# Mutating a minibinder against a HEPN domain-containing protein

Our target is a HEPN domain-containing protein from Cytophagales.

Target sequence: MRKADFYLRAAKHDLLSDLPAAAITPAYYCFFWLVRGLLYEKGITTKRHSAAREMFSLHYIKTGEIPARFKDDFAILFDRRQFADYDLDSDFPVDEVVRLVNMAEGFLNFVKENYA

Starting binder sequence: SIEDIAAKIKKMTAKQREAIIKILSKELKVAEKELKKTLKAVAEAEAELKKTGSKEVEKKTDDLDEIIDDVVDYVFFLRFLIFNLKNA

Predicted complex (target, then binder):
């Protein structure tokens, strides 16, 4: 939870900067650390990000425990992280970046309400 | 812990904080350069994996995912330290 809070705060800071697209990386890592924390609670550890996506789907989404929209949100953030991770000069529309940060915040709030 | 770090920063003199800011800012510049290199390596590995589906490329991508996580954590930790030193 503390790593997720840290990255969400970093994402919100970047969103208000002169390069809002920089917020994509910390928004993704907020979501990612929440997923890793949830998997850890079931005794599952993984290094690979794609494996974390698979295990999250298998152990939390397909079970019905977590709404399927969060699987979609994680997939979008994962895809955008790969793109932004090597091209920080990318011209993402600011409203798309805001949406990505809101996805991470939405999941953090969901986890806080249902698992904390 | 983050709370312990904040408390330690508050006990410093302004002169001590300024000296540490200079050191950490140099480290941050180096770490950001490393992040850019590693991001590029991850992107290239992911593109190759998409084209080939190779198990060897998949393992390289796994290893790079671990490295990039450490680099990202370090960059954002340095940014956190510098921010708190400047606003103490």
């Amino acid at each position: 939870m503390r790593k997720a809070d840290f990255y969400l705060r970093a994402a919100k800071h970047d969103l208000l900067s002169d390069l809002p697209a920089a917020a994509i990386t910390p928004a993704y890592y907020c979501f990612f650390w929440l997923v890793r924390g949830l998997l850890y609670e079931k005794g599952i550890t993984t290094k690979r990000h794609s494996a974390a996506r698979e295990m999250f789907s298998l152990h939390y989404i397909k079970t019905g425990e977590i709404p399927a929209r969060f699987k979609d949100d994680f997939a979008i953030l994962f895809d955008r992280r790969q793109f932004a991770d090597y091209d920080l000069d990318s011209d993402f529309p600011v409203d798309e970046v805001v949406r990505l940060v809101n996805m991470a915040e939405g999941f953090l709030n969901f986890v806080k309400e249902n698992y904390a | 812990s983050i709370e312990d770090i904040a408390a330690k920063i508050k006990k410093m003199t302004a002169k001590q904080r300024e000296a540490i800011i200079k050191i950490l800012s140099k480290e941050l510049k180096v770490a950001e350069k490393e992040l850019k290199k590693t991001l590029k390596a991850v992107a290239e590995a992911e593109a190759e994996l998409k084209k080939t589906g190779s198990k060897e490329v998949e393992k390289k991508t796994d290893d790079l995912d671990e490295i990039i996580d450490d680099v990202v954590d370090y960059v954002f930790f340095l940014r956190f330290l510098i921010f708190n030193l400047k606003n103490a």

Every structure and binding outcome here is a computed prediction, and nothing has been measured.

## 1. D69G and F76M

We begin with D69G and F76M, both in the binder's third helix, and the modelled interaction gets much weaker. In the starting design, Asp69 hydrogen-bonds to the target's Tyr29 and His49, while Phe76 rests against its Phe6, Tyr7, Ala10 and Pro26. The variant cannot be placed reliably on the target. Glycine removes a polar side chain and may loosen the helix, but we cannot divide the blame. The starting design remains the running best.

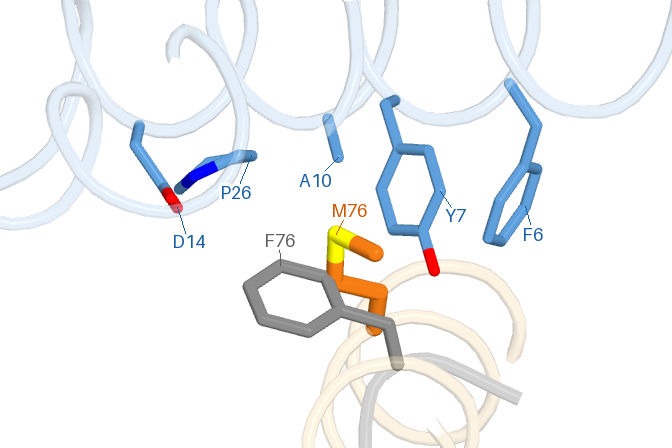
F76M, with the old side chain in gray, the new one in orange, and target residues including Phe6, Tyr7 and Pro26 in blue. Each close-up shows one of several predicted models, with close polar atoms joined by dashes; some don't hold up in repeat predictions, and the text doesn't count them.

## 2. V72M

Next comes V72M, which is expected to hurt. Val72, on the binder's third helix, nestles against the target's Tyr7 and Tyr29. With methionine there is no dependable binding geometry to inspect. Both residues are hydrophobic, so shape may be the issue, with a compact side chain fitting these rings better than a long one. We keep valine.

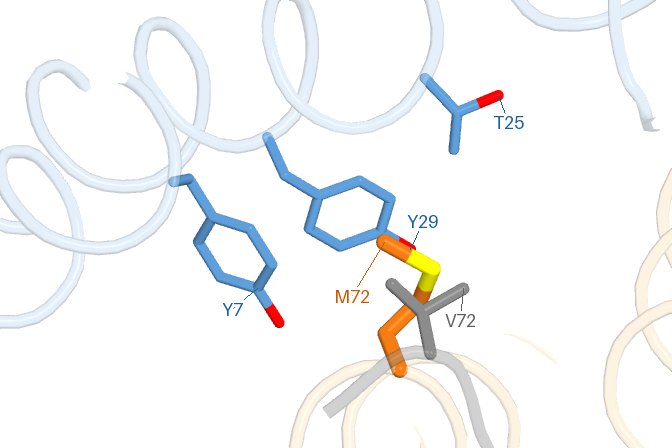
V72M beside the target's Tyr7, Thr25 and Tyr29.

## 3. D73P

D73P gives a far poorer predicted binder. The binder's Asp73 forms a salt bridge with target Lys3 and hydrogen-bonds to target Tyr7 through both side chain and backbone. Proline has neither the charge nor the amide hydrogen that a helix relies on. It probably distorts the third helix, and the model finds no convincing complex. Aspartate stays.

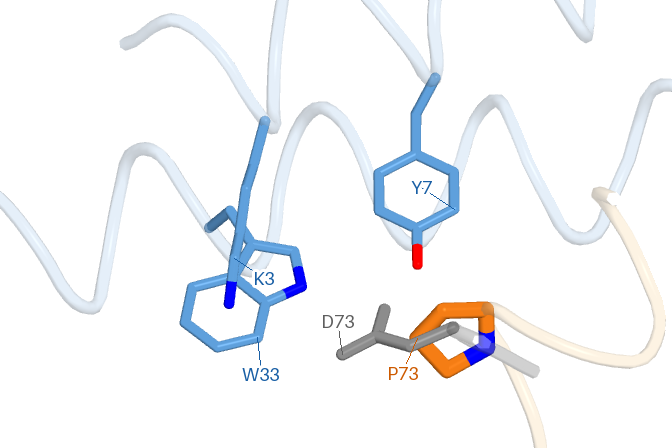
D73P with the target's Lys3, Tyr7 and Trp33.

## 4. E3D and R79A

Together, E3D and R79A are predicted to be very damaging. Glu3, in the binder's first helix, has no consistent partner on the target, whereas Arg79, in the third, pairs with the target's Asp14. Losing that salt bridge is the natural suspect, although the mutations come together and the variant's placement is uncertain. Neither is carried forward.

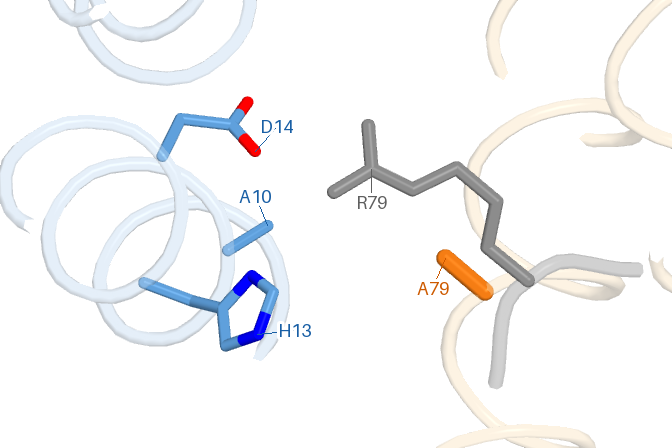
R79A near the target's Ala10, His13 and Asp14.

## 5. D69F

Now take D69F on its own: the modelled interaction becomes much weaker. A phenyl ring cannot reproduce the hydrogen bonds from binder Asp69 to target Tyr29 and His49, and no trustworthy arrangement emerges. Those target residues are aromatic, yet they seem to prefer a partner for their polar groups. The running best is unchanged.

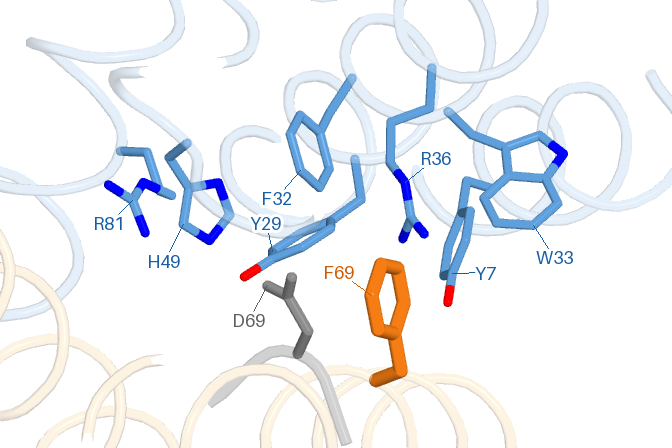
D69F among target residues including Tyr29, Phe32, Trp33 and His49.

## 6. D69V

At the same position, D69V is expected to hurt badly. Valine also gives up the hydrogen bonds to the target's Tyr29 and His49, and the complex is again poorly defined. Since small and large hydrophobic residues both fare badly, lost polarity is a likelier explanation than bulk alone. The binder keeps Asp69.

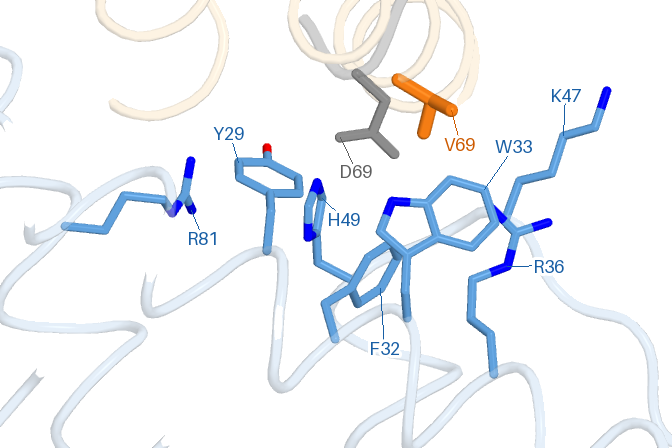
D69V with nearby target residues, including Tyr29, Arg36 and His49.

## 7. V72D

With V72D, we get a much poorer predicted binder. Valine offers a nonpolar surface to the target's Tyr7 and Tyr29. Aspartate would have to shed water to bury its charge there, a cost that may explain why the variant finds no reliable fit. We leave it behind.

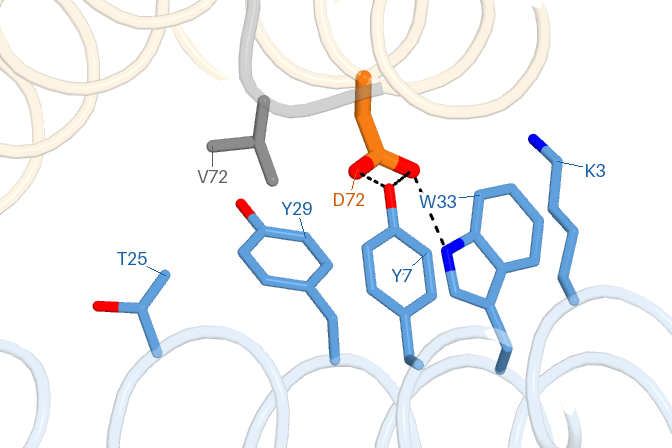
V72D alongside the target's Tyr7, Thr25 and Tyr29.

## 8. L39E, K40R, V72W and F77L

This trial combines L39E, K40R, V72W and F77L, and the set is predicted to be damaging. On the binder's second helix, Leu39 leans on target Asp85 and Tyr86, and Lys40 grazes that tyrosine. On the third, Val72 meets target Tyr7 and Tyr29, and Phe77 just reaches target Phe6.

The variant's contacts are too uncertain to read. Glutamate might be repelled by Asp85, or tryptophan might crowd the tyrosines. All four mutations are dropped.

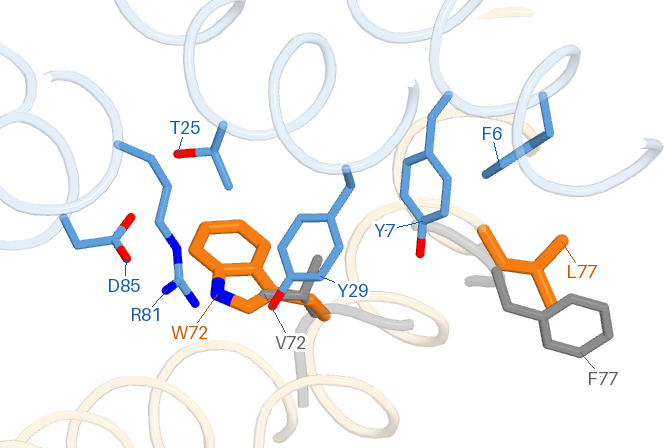
V72W and F77L with target residues including Phe6, Tyr7 and Tyr29.

## 9. R79G

R79G makes the modelled interaction far weaker. Glycine removes the side chain that forms a salt bridge with the target's Asp14, and the binder no longer settles into a clear position. Glycine also favors flexible backbones, so we may be seeing a less stable third helix as well as a lost contact. We retain arginine.

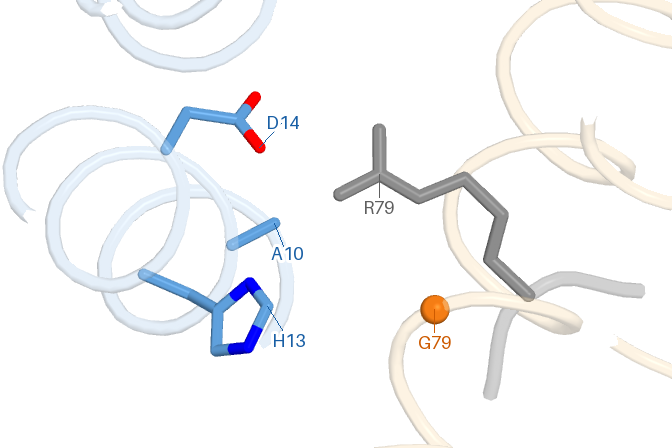
R79G opposite the target's Ala10, His13 and Asp14.

## 10. L39Y, D62E, D69Y and D73W

The combination of L39Y, D62E, D69Y and D73W is expected to hurt. In the running best, Leu39 touches target Asp85 and Tyr86, and Asp62 pairs with target Arg48. Glutamate preserves that negative charge, but large rings replace the aspartates that reach the target's Tyr29, His49, Lys3 and Tyr7. Disrupting this polar network is a plausible cause, though we have no secure complex to check. The set is discarded.

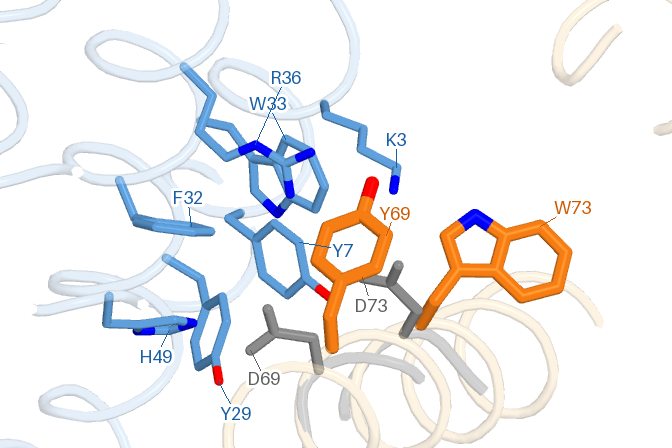
D69Y and D73W, with the variant laid onto the earlier design's pose, near target Lys3, Tyr7, Tyr29 and His49.

## 11. K40T, D62E, R79Q and F80Y

Making K40T, D62E, R79Q and F80Y yields a poorer predicted binder. Originally, binder Lys40 brushes target Tyr86, Asp62 and Arg79 pair with target Arg48 and Asp14 respectively, and Phe80 lies against target Phe6. Glutamine loses a charge, while glutamate and tyrosine alter reach and polarity. Without a reliable placement, we cannot say which matters, and we keep none.

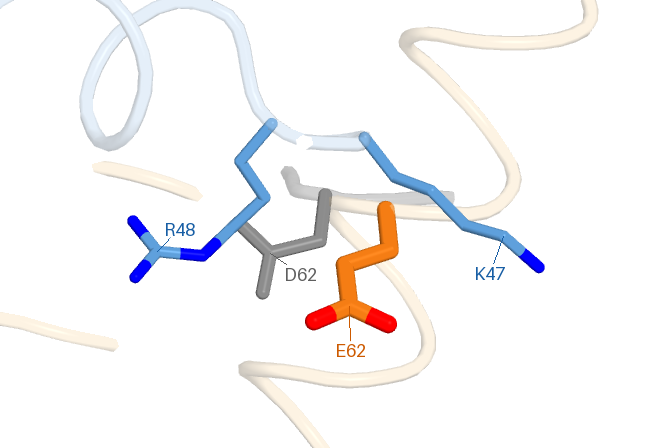
D62E next to the target's Lys47 and Arg48.

## 12. L39V, E46L, F76D and R79Q

Here we have L39V, E46L, F76D and R79Q, which together are predicted to be severely damaging. Valine shortens the side chain facing target Asp85 and Tyr86, and leucine cannot make Glu46's hydrogen bond to target Gln82. Aspartate brings charge to the nonpolar patch around target Phe6 and Pro26, while glutamine forfeits the salt bridge to target Asp14. Any of these could contribute to the ill-defined complex. The starting design is still the running best.

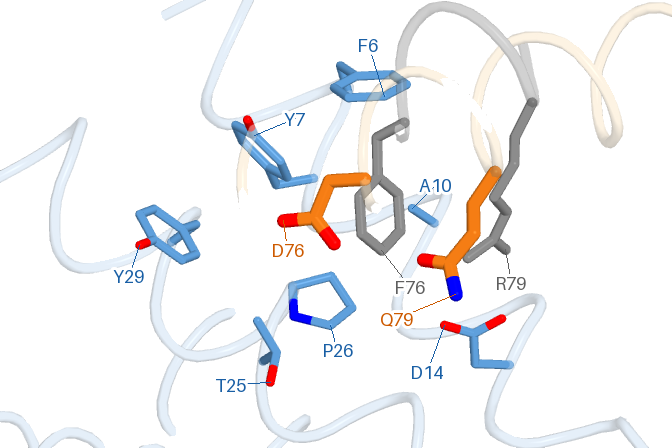
F76D and R79Q with target residues including Phe6, Tyr7, Asp14 and Pro26.

## 13. I68N

Now take I68N: the modelled interaction becomes much stronger. Ile68, on the binder's third helix, only skims the target's Tyr29 and Arg81, whereas asparagine hydrogen-bonds to Tyr29. A small amide probably suits these polar surroundings better than a hydrocarbon does.

Other contacts shift too. Binder Glu46 moves its hydrogen bond from target Gln82 to Ser50, and binder Asp62 gains contact with target Lys47 and a hydrogen bond to the backbone of target Arg48. This variant becomes the running best.

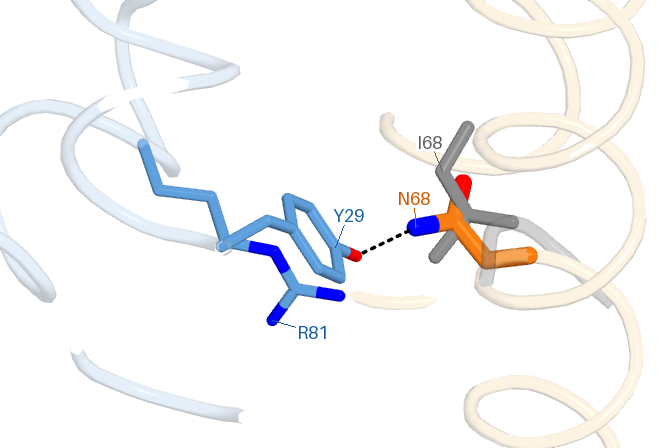
I68N beside the target's Tyr29 and Arg81.

## 14. E58W, T61Y, D65L and F76W

Adding E58W, T61Y, D65L and F76W, all on the third helix, is expected to hurt greatly. Binder Trp58 still touches target Arg48 but loses the salt bridge, and Tyr61 loses threonine's contact with that arginine. Leu65 gives up a hydrogen bond to the backbone of target His49 and a salt bridge with target Arg81.

Binder Trp76 gains a hydrogen bond to target Asp14, but Glu46, Asp62 and Asn68 all lose hydrogen bonds. The polar losses apparently outweigh the gains, so we stay with I68N alone.

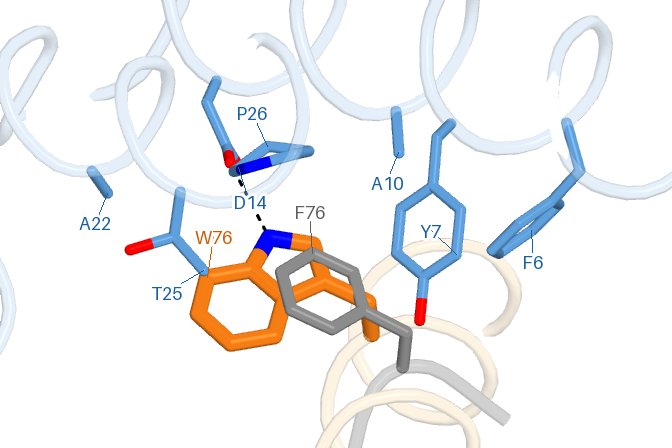
F76W among target residues including Phe6, Tyr7, Asp14 and Pro26.

## 15. L39M, E46H, D73Q and F83L

With L39M, E46H, D73Q and F83L, the design is a poorer predicted binder. Binder position 39 shifts from target Arg81 to Thr25, and His46 trades the hydrogen bond to target Ser50 for packing against target Phe78 and Gln82. Gln73 loses aspartate's bonds to target Lys3 and Tyr7, while Leu83 preserves contact with target His13. Packing around the target's Lys47 and Arg48 also thins. No single cause is isolated, and the running best stands.

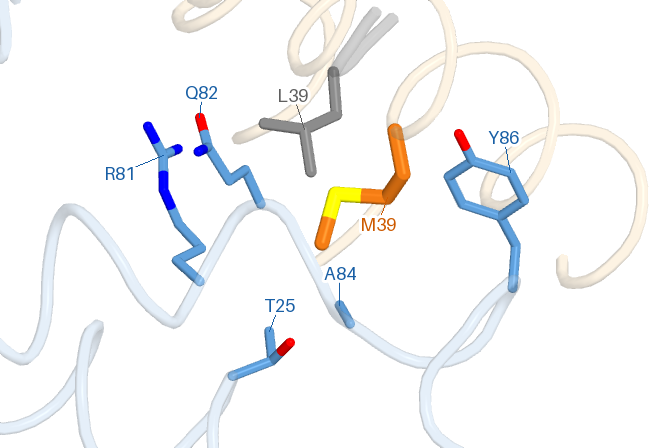
L39M near the target's Thr25, Arg81, Gln82 and Tyr86.

## 16. D73F

On its own, D73F is predicted to be damaging. The new ring lies against the target's Phe6 and Tyr7, and the backbone hydrogen bond to Tyr7 survives. However, the side-chain hydrogen bond and the salt bridge to target Lys3 disappear, and binder Phe76 loses touch with target Ala10. In this setting, the added packing seems not to repay those losses, so we do not adopt it.

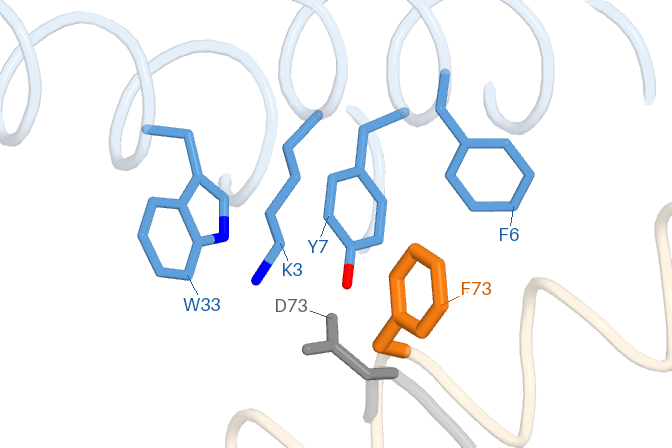
D73F with the target's Lys3, Phe6, Tyr7 and Trp33.

## 17. A43N and F76V

The pair A43N and F76V is expected to help. On the binder's second helix, Ala43 hardly reaches target Gln82, while asparagine hydrogen-bonds to both Gln82 and Tyr86. On the third, Val76 covers less of the target than phenylalanine but still meets its Tyr7 and Pro26.

Binder Leu35, Lys36 and Leu39 gain packing against target Asp85, Tyr86 and Gln82 respectively, although Asn68 loses its bond to target Tyr29 and some contacts with target Tyr7 fade. Closer engagement of the second helix may explain the gain, but neither mutation can be credited alone. Both enter the running best.

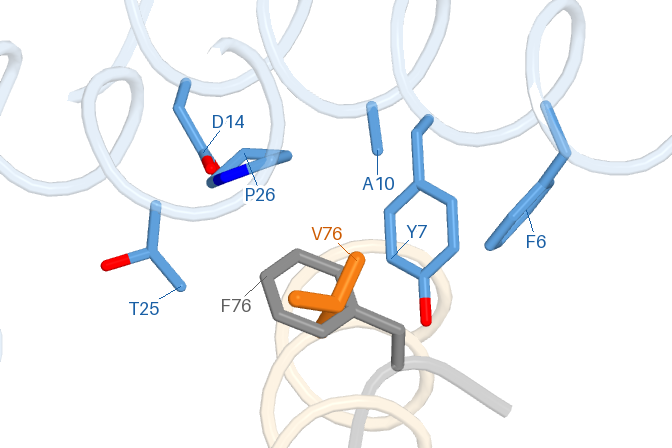
F76V facing target residues including Phe6, Tyr7 and Pro26.

## 18. A6L, L35K, D73F and K86R

Together, A6L, L35K, D73F and K86R are predicted to be advantageous. Lys35, on the binder's second helix, keeps leucine's contact with target Asp85 and adds a salt bridge. Phe73 exchanges a hydrogen bond to target Tyr7 for packing against target Phe6, which binder Phe77 now joins. Binder positions 6 and 86, previously without steady partners, lightly touch target Arg9 and Asp18 respectively, and binder Glu3 gains a salt bridge to Arg9.

Remember that D73F alone is expected to hurt. Either its new surroundings suit it better, or the other mutations cover its cost. All four are carried forward.

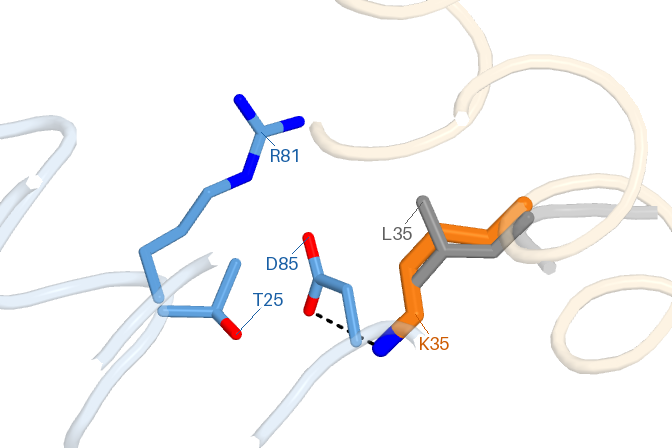
L35K with the target's Thr25, Arg81 and Asp85.

## What this target wants from a binder

The best design overall comes from trial 18. It carries A6L, L35K, A43N, I68N, D73F, F76V and K86R, has a confidently modelled interface, and is a far better predicted binder than the start.

Final binder sequence: SIEDILAKIKKMTAKQREAIIKILSKELKVAEKEKKKTLKAVNEAEAELKKTGSKEVEKKTDDLDEINDDVVFYVVFLRFLIFNLRNA

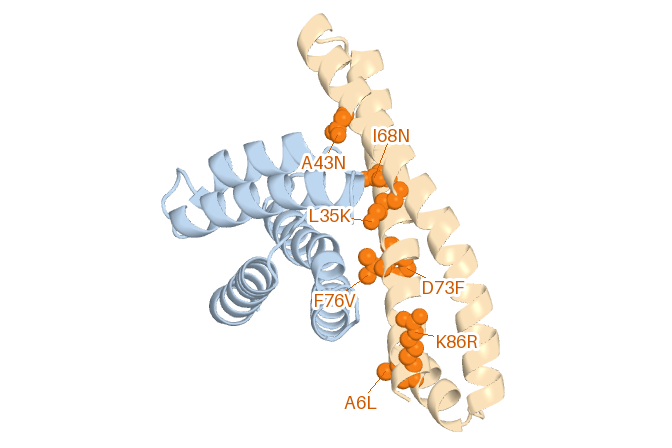
The whole final complex, with the target in pale blue, the binder in pale orange, and side chains that differ from the start as orange spheres.

First, the predictions favor polar side chains along the middle of the binder's third helix. Asp69 bonds to target Tyr29 and His49, and every variant replacing it fares worse. Asparagine at 68 is the only gain traced to a single mutation, though its final partner is target Arg81. Acidic residues at binder positions 58, 62, 65 and 66 complement the target's Lys47, Arg48 and His49.

Further along that helix, they favor nonpolar packing, with compact valine at 72 against target Tyr29. In the best design, Val76 and the phenylalanines at 73, 77, 80 and 83 cover the target surface around Phe6, Pro26 and His13, although the support for Val76 and Phe73 comes only from combinations. Binder Arg79 appears worth keeping, but it ends up against target Ala22, so its original salt bridge may not be the whole reason.

On the second helix, the favored combination puts Lys35 against target Asp85, Leu39 and Asn43 against target Gln82 and Tyr86, and Glu46 against target Ser50.

Finally, the predictions argue against glycine or proline at the third-helix contacts tested, hydrophobic residues at 69, negative charge or extra bulk at 72, and wholesale replacement of well-paired polar side chains with large nonpolar ones.